An exposed β-strand offers backbone hydrogen bonds only to a partner that lines up with it, while the helices around it mix greasy side chains with charged ones. That is the problem at this site on an Anopheles exoribonuclease phosphorolytic domain-containing protein, here paired with an 86-residue minibinder. All structures and binding outcomes below are computed, not measured.

Target sequence: MVTDSTKTMANSLNLRRMVCETNVLSRSDCSAALSQGATQVMVAANGPAEVKFKNAESENCHLEVQYRSNAGQEDIQHRLMESLIKRSFVRVVATPAFCRSAVYIYVQEMTDRGGLLACSINASCLALITSGVELNFTVAAVHCIMTEDGAMILDPDHKQLKLARSSFTFVFDSIGKNTVTSYVHGSFTFEEYEQVVSVCRKAVEKIFDFYRKVSQNITKVVTDDS

Starting binder, which is the first lead: GFDFDNLRLLHEFTLKDKNGKERRIRIFIFEDEDDDEEDEVRDYYFTIEDENGQILIEGVLEGFPKNASEEELREKFEKNYKAFLR

Predicted starting complex, target first:
């Protein structure tokens, strides 16, 4: 068995197991429940719906995001999550079809066992995909940490997060895997940043593959039931 | 535009990336954070923007000296992001 570090890294780009359930309340709901490992988030997406703007001159689709934590809350943490999710989807939903319209994304944390922001963004994208809303493109998020001794841990669970010197969440578009959102905290060098984003960009393709599988299953279920 | 009601802009400066392009760095503090007299450090929020105001990177500077000067924050960013900003 020949060990090629390039092929081994690509083949060993391990993301935790992903499970998605759609239409968790009814077939008319634009919703998705996503688990990534033990982290679970439920998202409902509504719209486009015509809105009354305080500035009637707006030509762009409005995107509203609400995030609710499971229990204890930090108002700052809620608003940070909402802001990051909103910025990740603004261009996704900015289509001519949504002029004078609003899209609403409601995110409910169920369990946080690592990668909550990434899971929330991925669940939001899945909810939008299953709604039939016309999207410019899709986005997918990957979470990664760097430990004190420089080891990289892709998609860490809550125990591995305790080892983190720095944490990275990257959101990539489906077109060219370009970064849409880069959220970081902790201490790192540019070389470390470039290494992490490169690994995450390779890994994110598995999430886009997962989106395609979920989309195919939804289509098959609807067709079979009719 | 960045719209985050719980953040107060503290410092704003520019650095150049590797191609000579200017990147605007904004440093914020959380408005509802208590000013505990015993803490020597605090967390800061930051954004790094391109020339069009688009956020390229954002995040938290954890545990940095309380009341850090603009020059101290600039040096931190140059040290930690030199190759990205160079």
């Amino acid at each position: 068995m020949v060990t090629d570090s390039t092929k081994t890294m690509a083949n060993s780009l391990n993301l935790r197991r992903m499970v998605c359930e759609t239409n968790v309340l009814s077939r008319s709901d634009c919703s998705a429940a996503l688990s990534q490992g033990a982290t679970q988030v439920m998202v409902a997406a509504n719209g486009p719906a015509e809105v009354k703007f305080k500035n009637a001159e707006s030509e762009n689709c409005h995107l509203e995001v609400q995030y609710r934590s499971n229990a204890g809350q930090e108002d700052i943490q809620h608003r940070l999550m909402e802001s990051l999710i909103k910025r990740s989807f603004v261009r996704v939903v900015a289509t001519p079809a949504f002029c004078r319209s609003a899209v609403y994304i409601y995110v409910q944390e169920m369990t946080d066992r690592g990668g909550l922001l990434a899971c929330s963004i991925n669940a939001s994208c899945l909810a939008l995909i299953t709604s039939g809303v016309e999207l410019n493109f899709t986005v997918a998020a990957v979470h990664c940490i760097m430990t004190e001794d420089g080891a990289m841990i892709l998609d860490p669970d809550h125990k591995q997060l305790k080892l983190a010197r720095s944490s990275f969440t990257f959101v990539f578009d489906s077109i060219g895997k370009n970064t849409v959102t880069s959220y970081v905290h902790g201490s790192f060098t540019f070389e470390e940043y470039e290494q992490v984003v490169s690994v995450c960009r390779k890994a994110v393709e598995k999430i886009f593959d997962f989106y395609r599988k979920v989309s195919q299953n939804i289509t098959k279920v609807v067709t079979d039931d009719s | 535009g960045f719209d985050f009601d719980n953040l107060r802009l503290l410092h704003e400066f520019t650095l150049k990336d590797k191609n000579g392009k200017e990147r605007r760095i904004r440093i914020f503090i959380f408005e509802d954070e208590d000013d505990d007299e015993e803490d020597e450090v605090r967390d800061y929020y930051f954004t790094i923007e391109d020339e069009n105001g688009q956020i390229l990177i954002e995040g938290v500077l954890e545990g940095f000296p309380k009341n850090a000067s603009e020059e101290e924050l600039r040096e931190k960013f140059e040290k930690n992001y030199k190759a990205f900003l160079r």

## Variant 1

F2→S, I55→A, L56→E and I57→A in the binder produce much looser predicted binding than the current lead. In the lead, F2 rests on target R87, and I57, in binder strand 4, sits against target V184 and Y193. The variant cannot be placed reliably. Losing so much hydrophobic surface is a likely cause, though no single swap can be blamed.

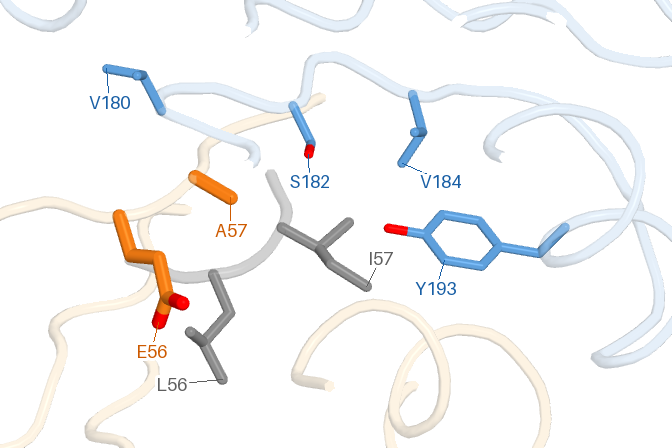
I57→A and L56→E near target S182, V184 and Y193, with old side chains gray, new ones orange and target residues blue. In every panel, a dashed line is a polar contact in that particular model; some don't hold up in repeat predictions, and the text doesn't count them.

## Variant 2

Should F4→E and Q54→E be made, recognition of the target is predicted to deteriorate. The binder's loop residue F4 covers R79, L80 and S83 on a target helix, whereas glutamate makes no lasting contact. Position 54 stays unengaged. Binder D32 trades target I76 for a salt bridge with R79, apparently too little to replace the ring.

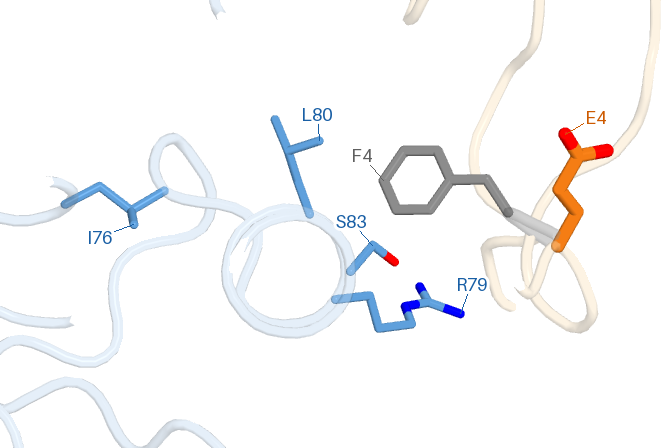
F4→E beside target I76, R79, L80 and S83.

## Variant 3

Swapping in F2→Y, Y45→V, F46→I and V60→D leaves a much weaker predicted binder. Positions 2 and 46 let go of target R87 and V184, while V45 still reaches target L80. D60 hydrogen-bonds to target Y183 and H185 but loses the backbone pairing with V184. The new polar bonds may not repay the lost pairing and packing.

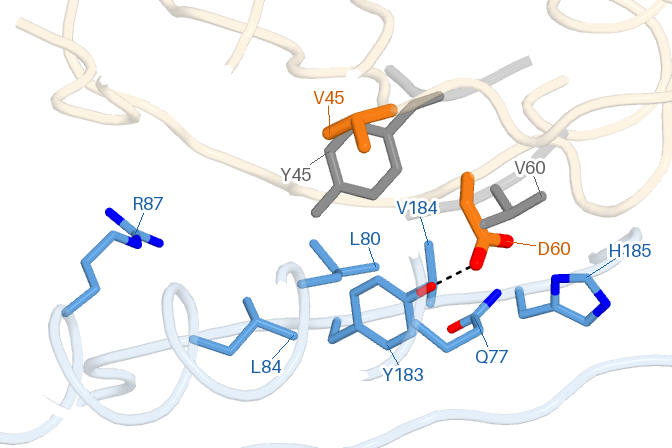
V60→D and Y45→V with target L80, Y183, V184 and H185.

## Variant 4

With F4→H and L56→V, modelled binding gets much worse. Histidine keeps the phenylalanine's target neighbours, V56 gains a backbone hydrogen bond to target S182, and only binder D32's contact with target I76 disappears. These contacts do not explain so large a drop.

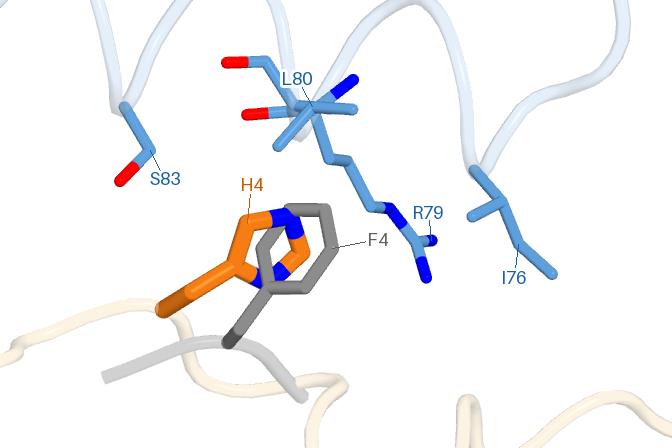
F4→H beside target R79, L80 and S83.

## Variant 5

Against the current lead, the variant with Y81→P and F84→M loses on predicted affinity. In the binder's helix, Y81 lies against target F188, and F84 against target F190 and Y193. Neither replacement holds a contact, and the binder shifts. Lost aromatic packing is a plausible reason, and proline may also distort the helix.

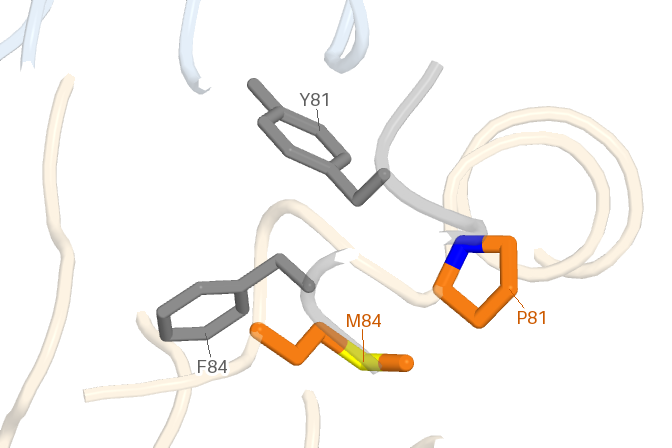
F84→M and Y81→P, with the old binder laid onto the new pose.

## Variant 6

Q54→E and E58→K produce far looser computed binding than the current lead. Binder E58 forms a salt bridge with target R87, leans on L84, and pairs its backbone with target S182 and V184; Q54 has no steady partner. No dependable pose emerges, perhaps because lysine brings a positive charge up to the arginine.

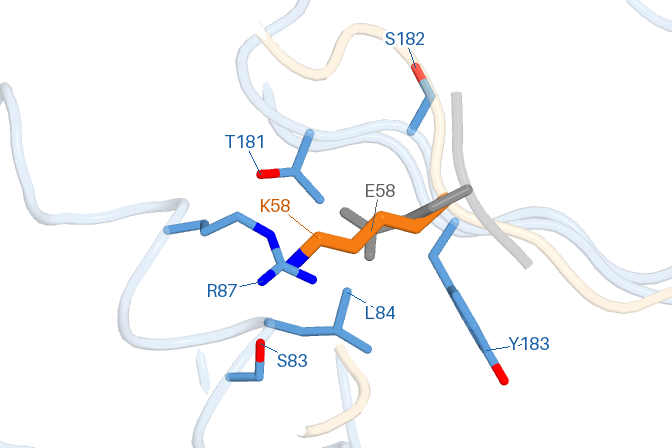
E58→K laid onto the earlier pose, near target L84, R87 and S182.

## Variant 7

If F2→M and F30→I are made, predicted recognition deteriorates. I30, in binder strand 2, keeps the contact with target I76, but M2 only grazes target L80, S83 and R87. A flexible chain may cover the arginine less well than a flat ring does.

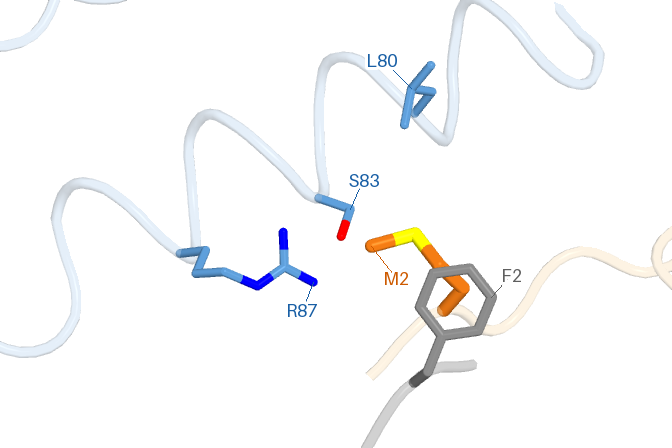
F2→M near target L80, S83 and R87, with the old binder laid onto the new pose.

## Variant 8

Swapping in G59→S and E62→R is expected to leave the binder much weaker. In the lead's strand 4, G59 skims target Y183 and V184, and E62 hydrogen-bonds to target H185 and rests against it. The variant's placement is uncertain. Serine might crowd the paired strands, and arginine might suit the histidine poorly.

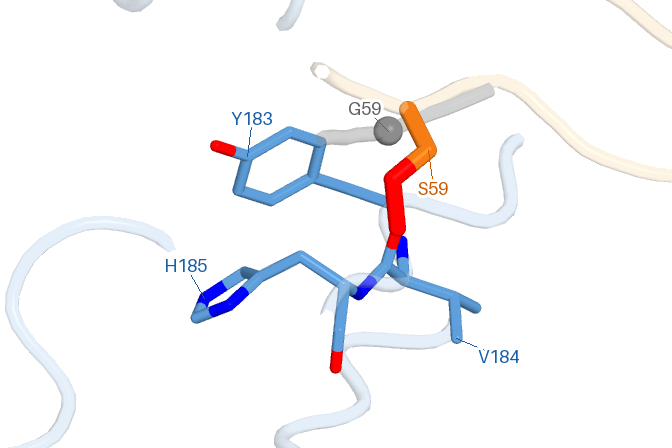
G59→S beside target Y183, V184 and H185.

## Variant 9

When it comes to I57→V, E58→F, K76→S and A83→V, predicted binding gets much worse. With no trustworthy pose, only the old contacts offer clues. Phenylalanine cannot keep E58's salt bridge to target R87, and V57 offers less surface to target V184 and Y193. The helix swaps may contribute too, since A83 sits against target F190.

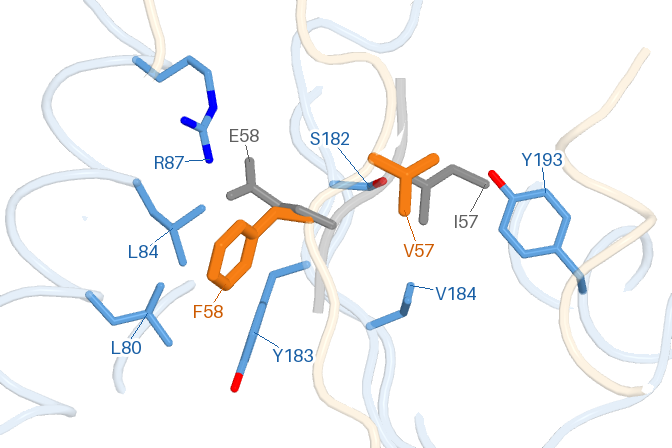
E58→F and I57→V with target L84, R87, V184 and Y193.

## Variant 10

Against the current lead, F4→W, F30→N, D32→A and F84→D together lose heavily on computed affinity. W4 retains only target L80, and A32 leaves target I76, which N30 still touches. D84 gives up packing against target F190 and Y193 and lies near E191, where the like charges probably repel.

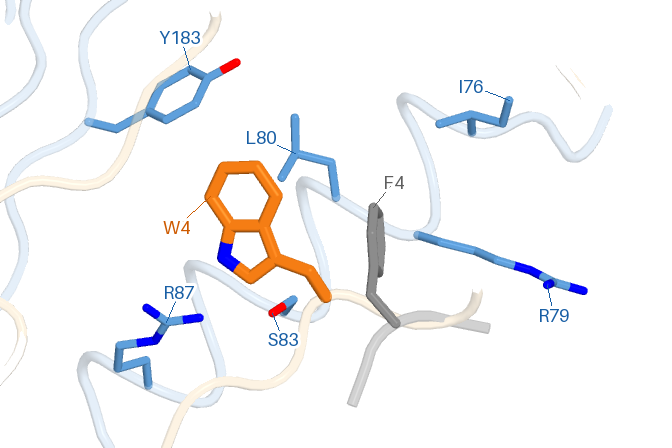
F4→W among target I76, R79, L80 and S83.

## Variant 11

Y81→L and R86→Q produce looser predicted binding than the current lead. Leucine drops the tyrosine's contact with target F188, and binder F4 slips off target S83. Position 86 has no steady contact either way, so uncovering F188 is the likelier cause.

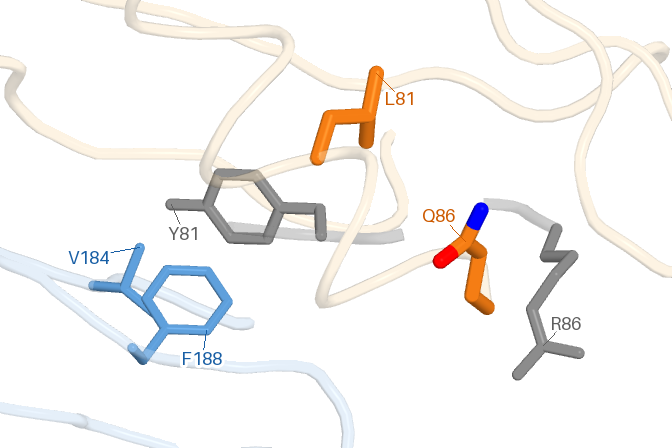
Y81→L and R86→Q with target V184 and F188.

## Variant 12

Should D32→I, Q54→D, L56→S and F84→W be made, recognition is expected to deteriorate sharply. I32 still meets target I76, D54 stays unengaged, and S56 gains backbone hydrogen bonds to target S182 and Y193. The bulkier W84 lies against target F188 instead of F190 and Y193, a move that may outweigh those gains.

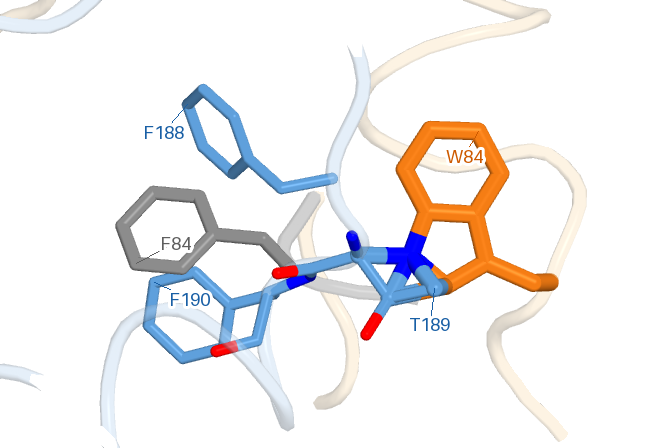
F84→W near target F188, T189 and F190, with the old binder laid onto the new pose.

## Variant 13

Swapping in E58→N and V60→W leaves a far weaker binder in the prediction. Both positions pair their backbones with target V184 in the lead, and the variant finds no convincing pose. Asparagine removes the charge facing target R87, while tryptophan may be too large beside target Y183 and H185.

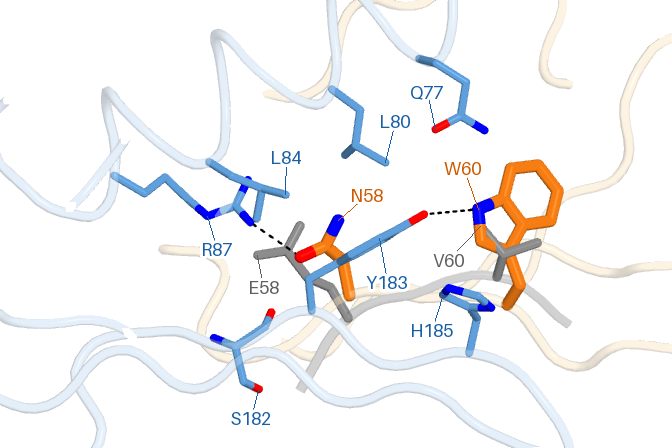
E58→N and V60→W with target R87, S182, Y183 and H185.

## Variant 14

With E38→D, Q54→F, N80→I and Y81→L, predicted binding gets better, and all four swaps pass into the current lead. Where glutamine had no steady partner, F54 nestles among target R87, V90, R91, V180 and T181. I80 settles against target F188 and Y193, whereas asparagine only brushed the surface. The binder shifts: I55 and L56 gain backbone hydrogen bonds to the target strand, while F4 leaves target R79 and S83, and F30 leaves target I76.

D38 and L81 hold no contacts, so F54 and I80 are the likely contributors, though neither is tested alone. Valines and arginine stems make a good bed for a ring, and I80 may supply the cover for target F188 that Y81→L removes.

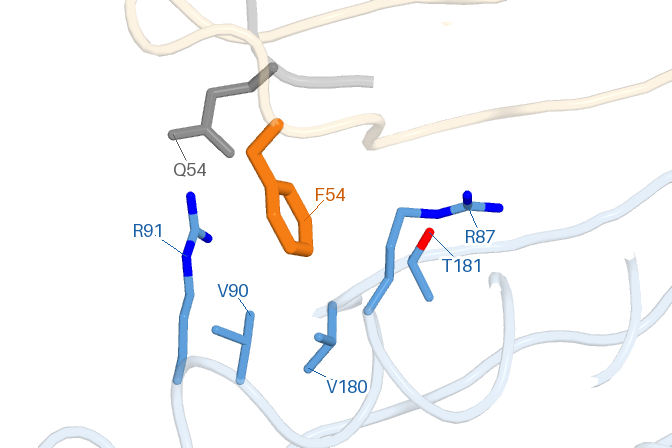
Q54→F among target R87, V90, R91, V180 and T181.

## Variant 15

Against the new lead, the variant with F4→A, F54→L, L56→M and G59→K loses badly on predicted affinity. It removes the rings lying on target I76 and in the patch around target V90, and puts a long, charged chain where glycine skims target Y183 and V184. Any of these could explain why no reliable pose is found.

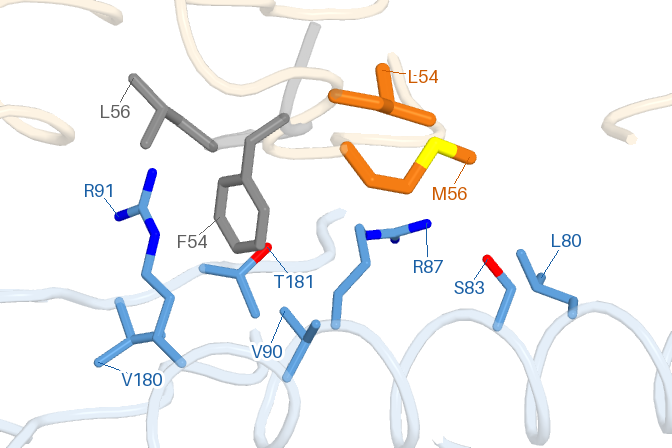
F54→L and L56→M laid onto the earlier pose, near target R87, V90, V180 and T181.

## Variant 16

L56→Y and A83→V produce much looser modelled binding than the current lead. Y56 keeps the backbone bonds to target T181 and S182, and V83 adds target F190 to its contacts with Y193 and E194. However, binder F54 and F84 both lose target T181, and F84 loses its backbone bond to target T179. The added bulk may push these rings out of place.

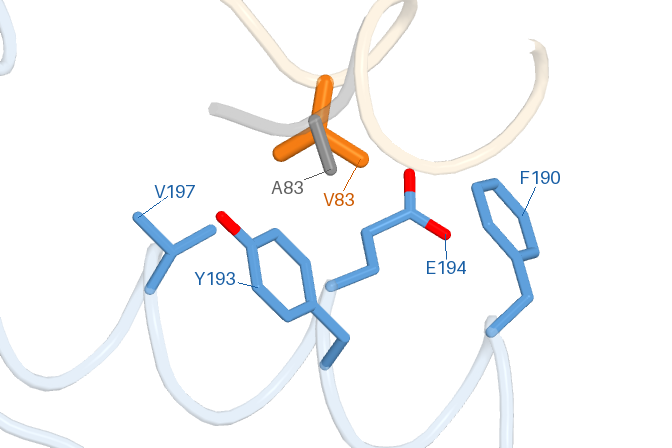
A83→V beside target F190, Y193, E194 and V197.

## Variant 17

Should K76→F and F84→H be made, recognition is predicted to improve, and both swaps are kept. F76 exchanges lysine's hydrogen bond to the target F188 backbone for packing against F188 and T189. In the shifted pose, binder F84 lies among polar target residues T179, T181 and S182. Histidine keeps the backbone bond to T179 and adds hydrogen bonds to target T179 and Y193, suggesting that a polar ring suits this spot. Binder I80 also reaches target F190. The two swaps' effects cannot be separated.

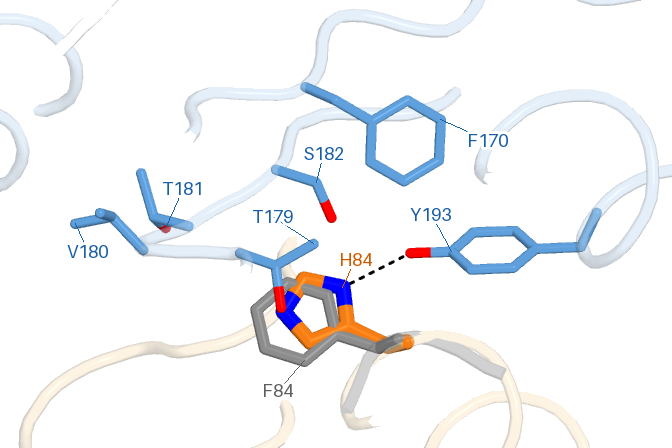
F84→H among target T179, T181, S182 and Y193.

## What this target wants

Variant 17 is the best design overall, predicted to bind far better than the start. It carries E38→D, Q54→F, K76→F, N80→I, Y81→L and F84→H.

Final sequence: GFDFDNLRLLHEFTLKDKNGKERRIRIFIFEDEDDDEDDEVRDYYFTIEDENGFILIEGVLEGFPKNASEEELREFFEKILKAHLR

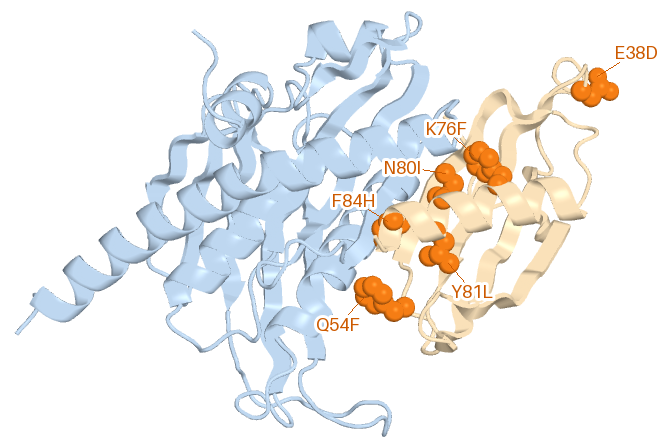
The final complex, with the target pale blue, the binder pale orange and side chains that differ from the start as orange spheres.

The predictions favor a binder strand whose L56, E58, V60 and E62 pair by backbone with target S182, V184 and G186, with the glutamate at 58 facing target R87. Around it they favor hydrophobic cover: F54 by target V90 and V180, F46 on target V184, F4 on target I76, and F76 and I80 around target F188. In the final pose, binder position 84 suits a ring that can hydrogen-bond to target T179 and Y193.

Because the swaps come in groups, each preference is an inference. The predictions argue against replacing binder E58, G59 or V60, stripping the loop phenylalanines, enlarging positions 56 and 83 together, or placing an acid near target E191. Extra hydrogen bonds do not appear to compensate for lost packing.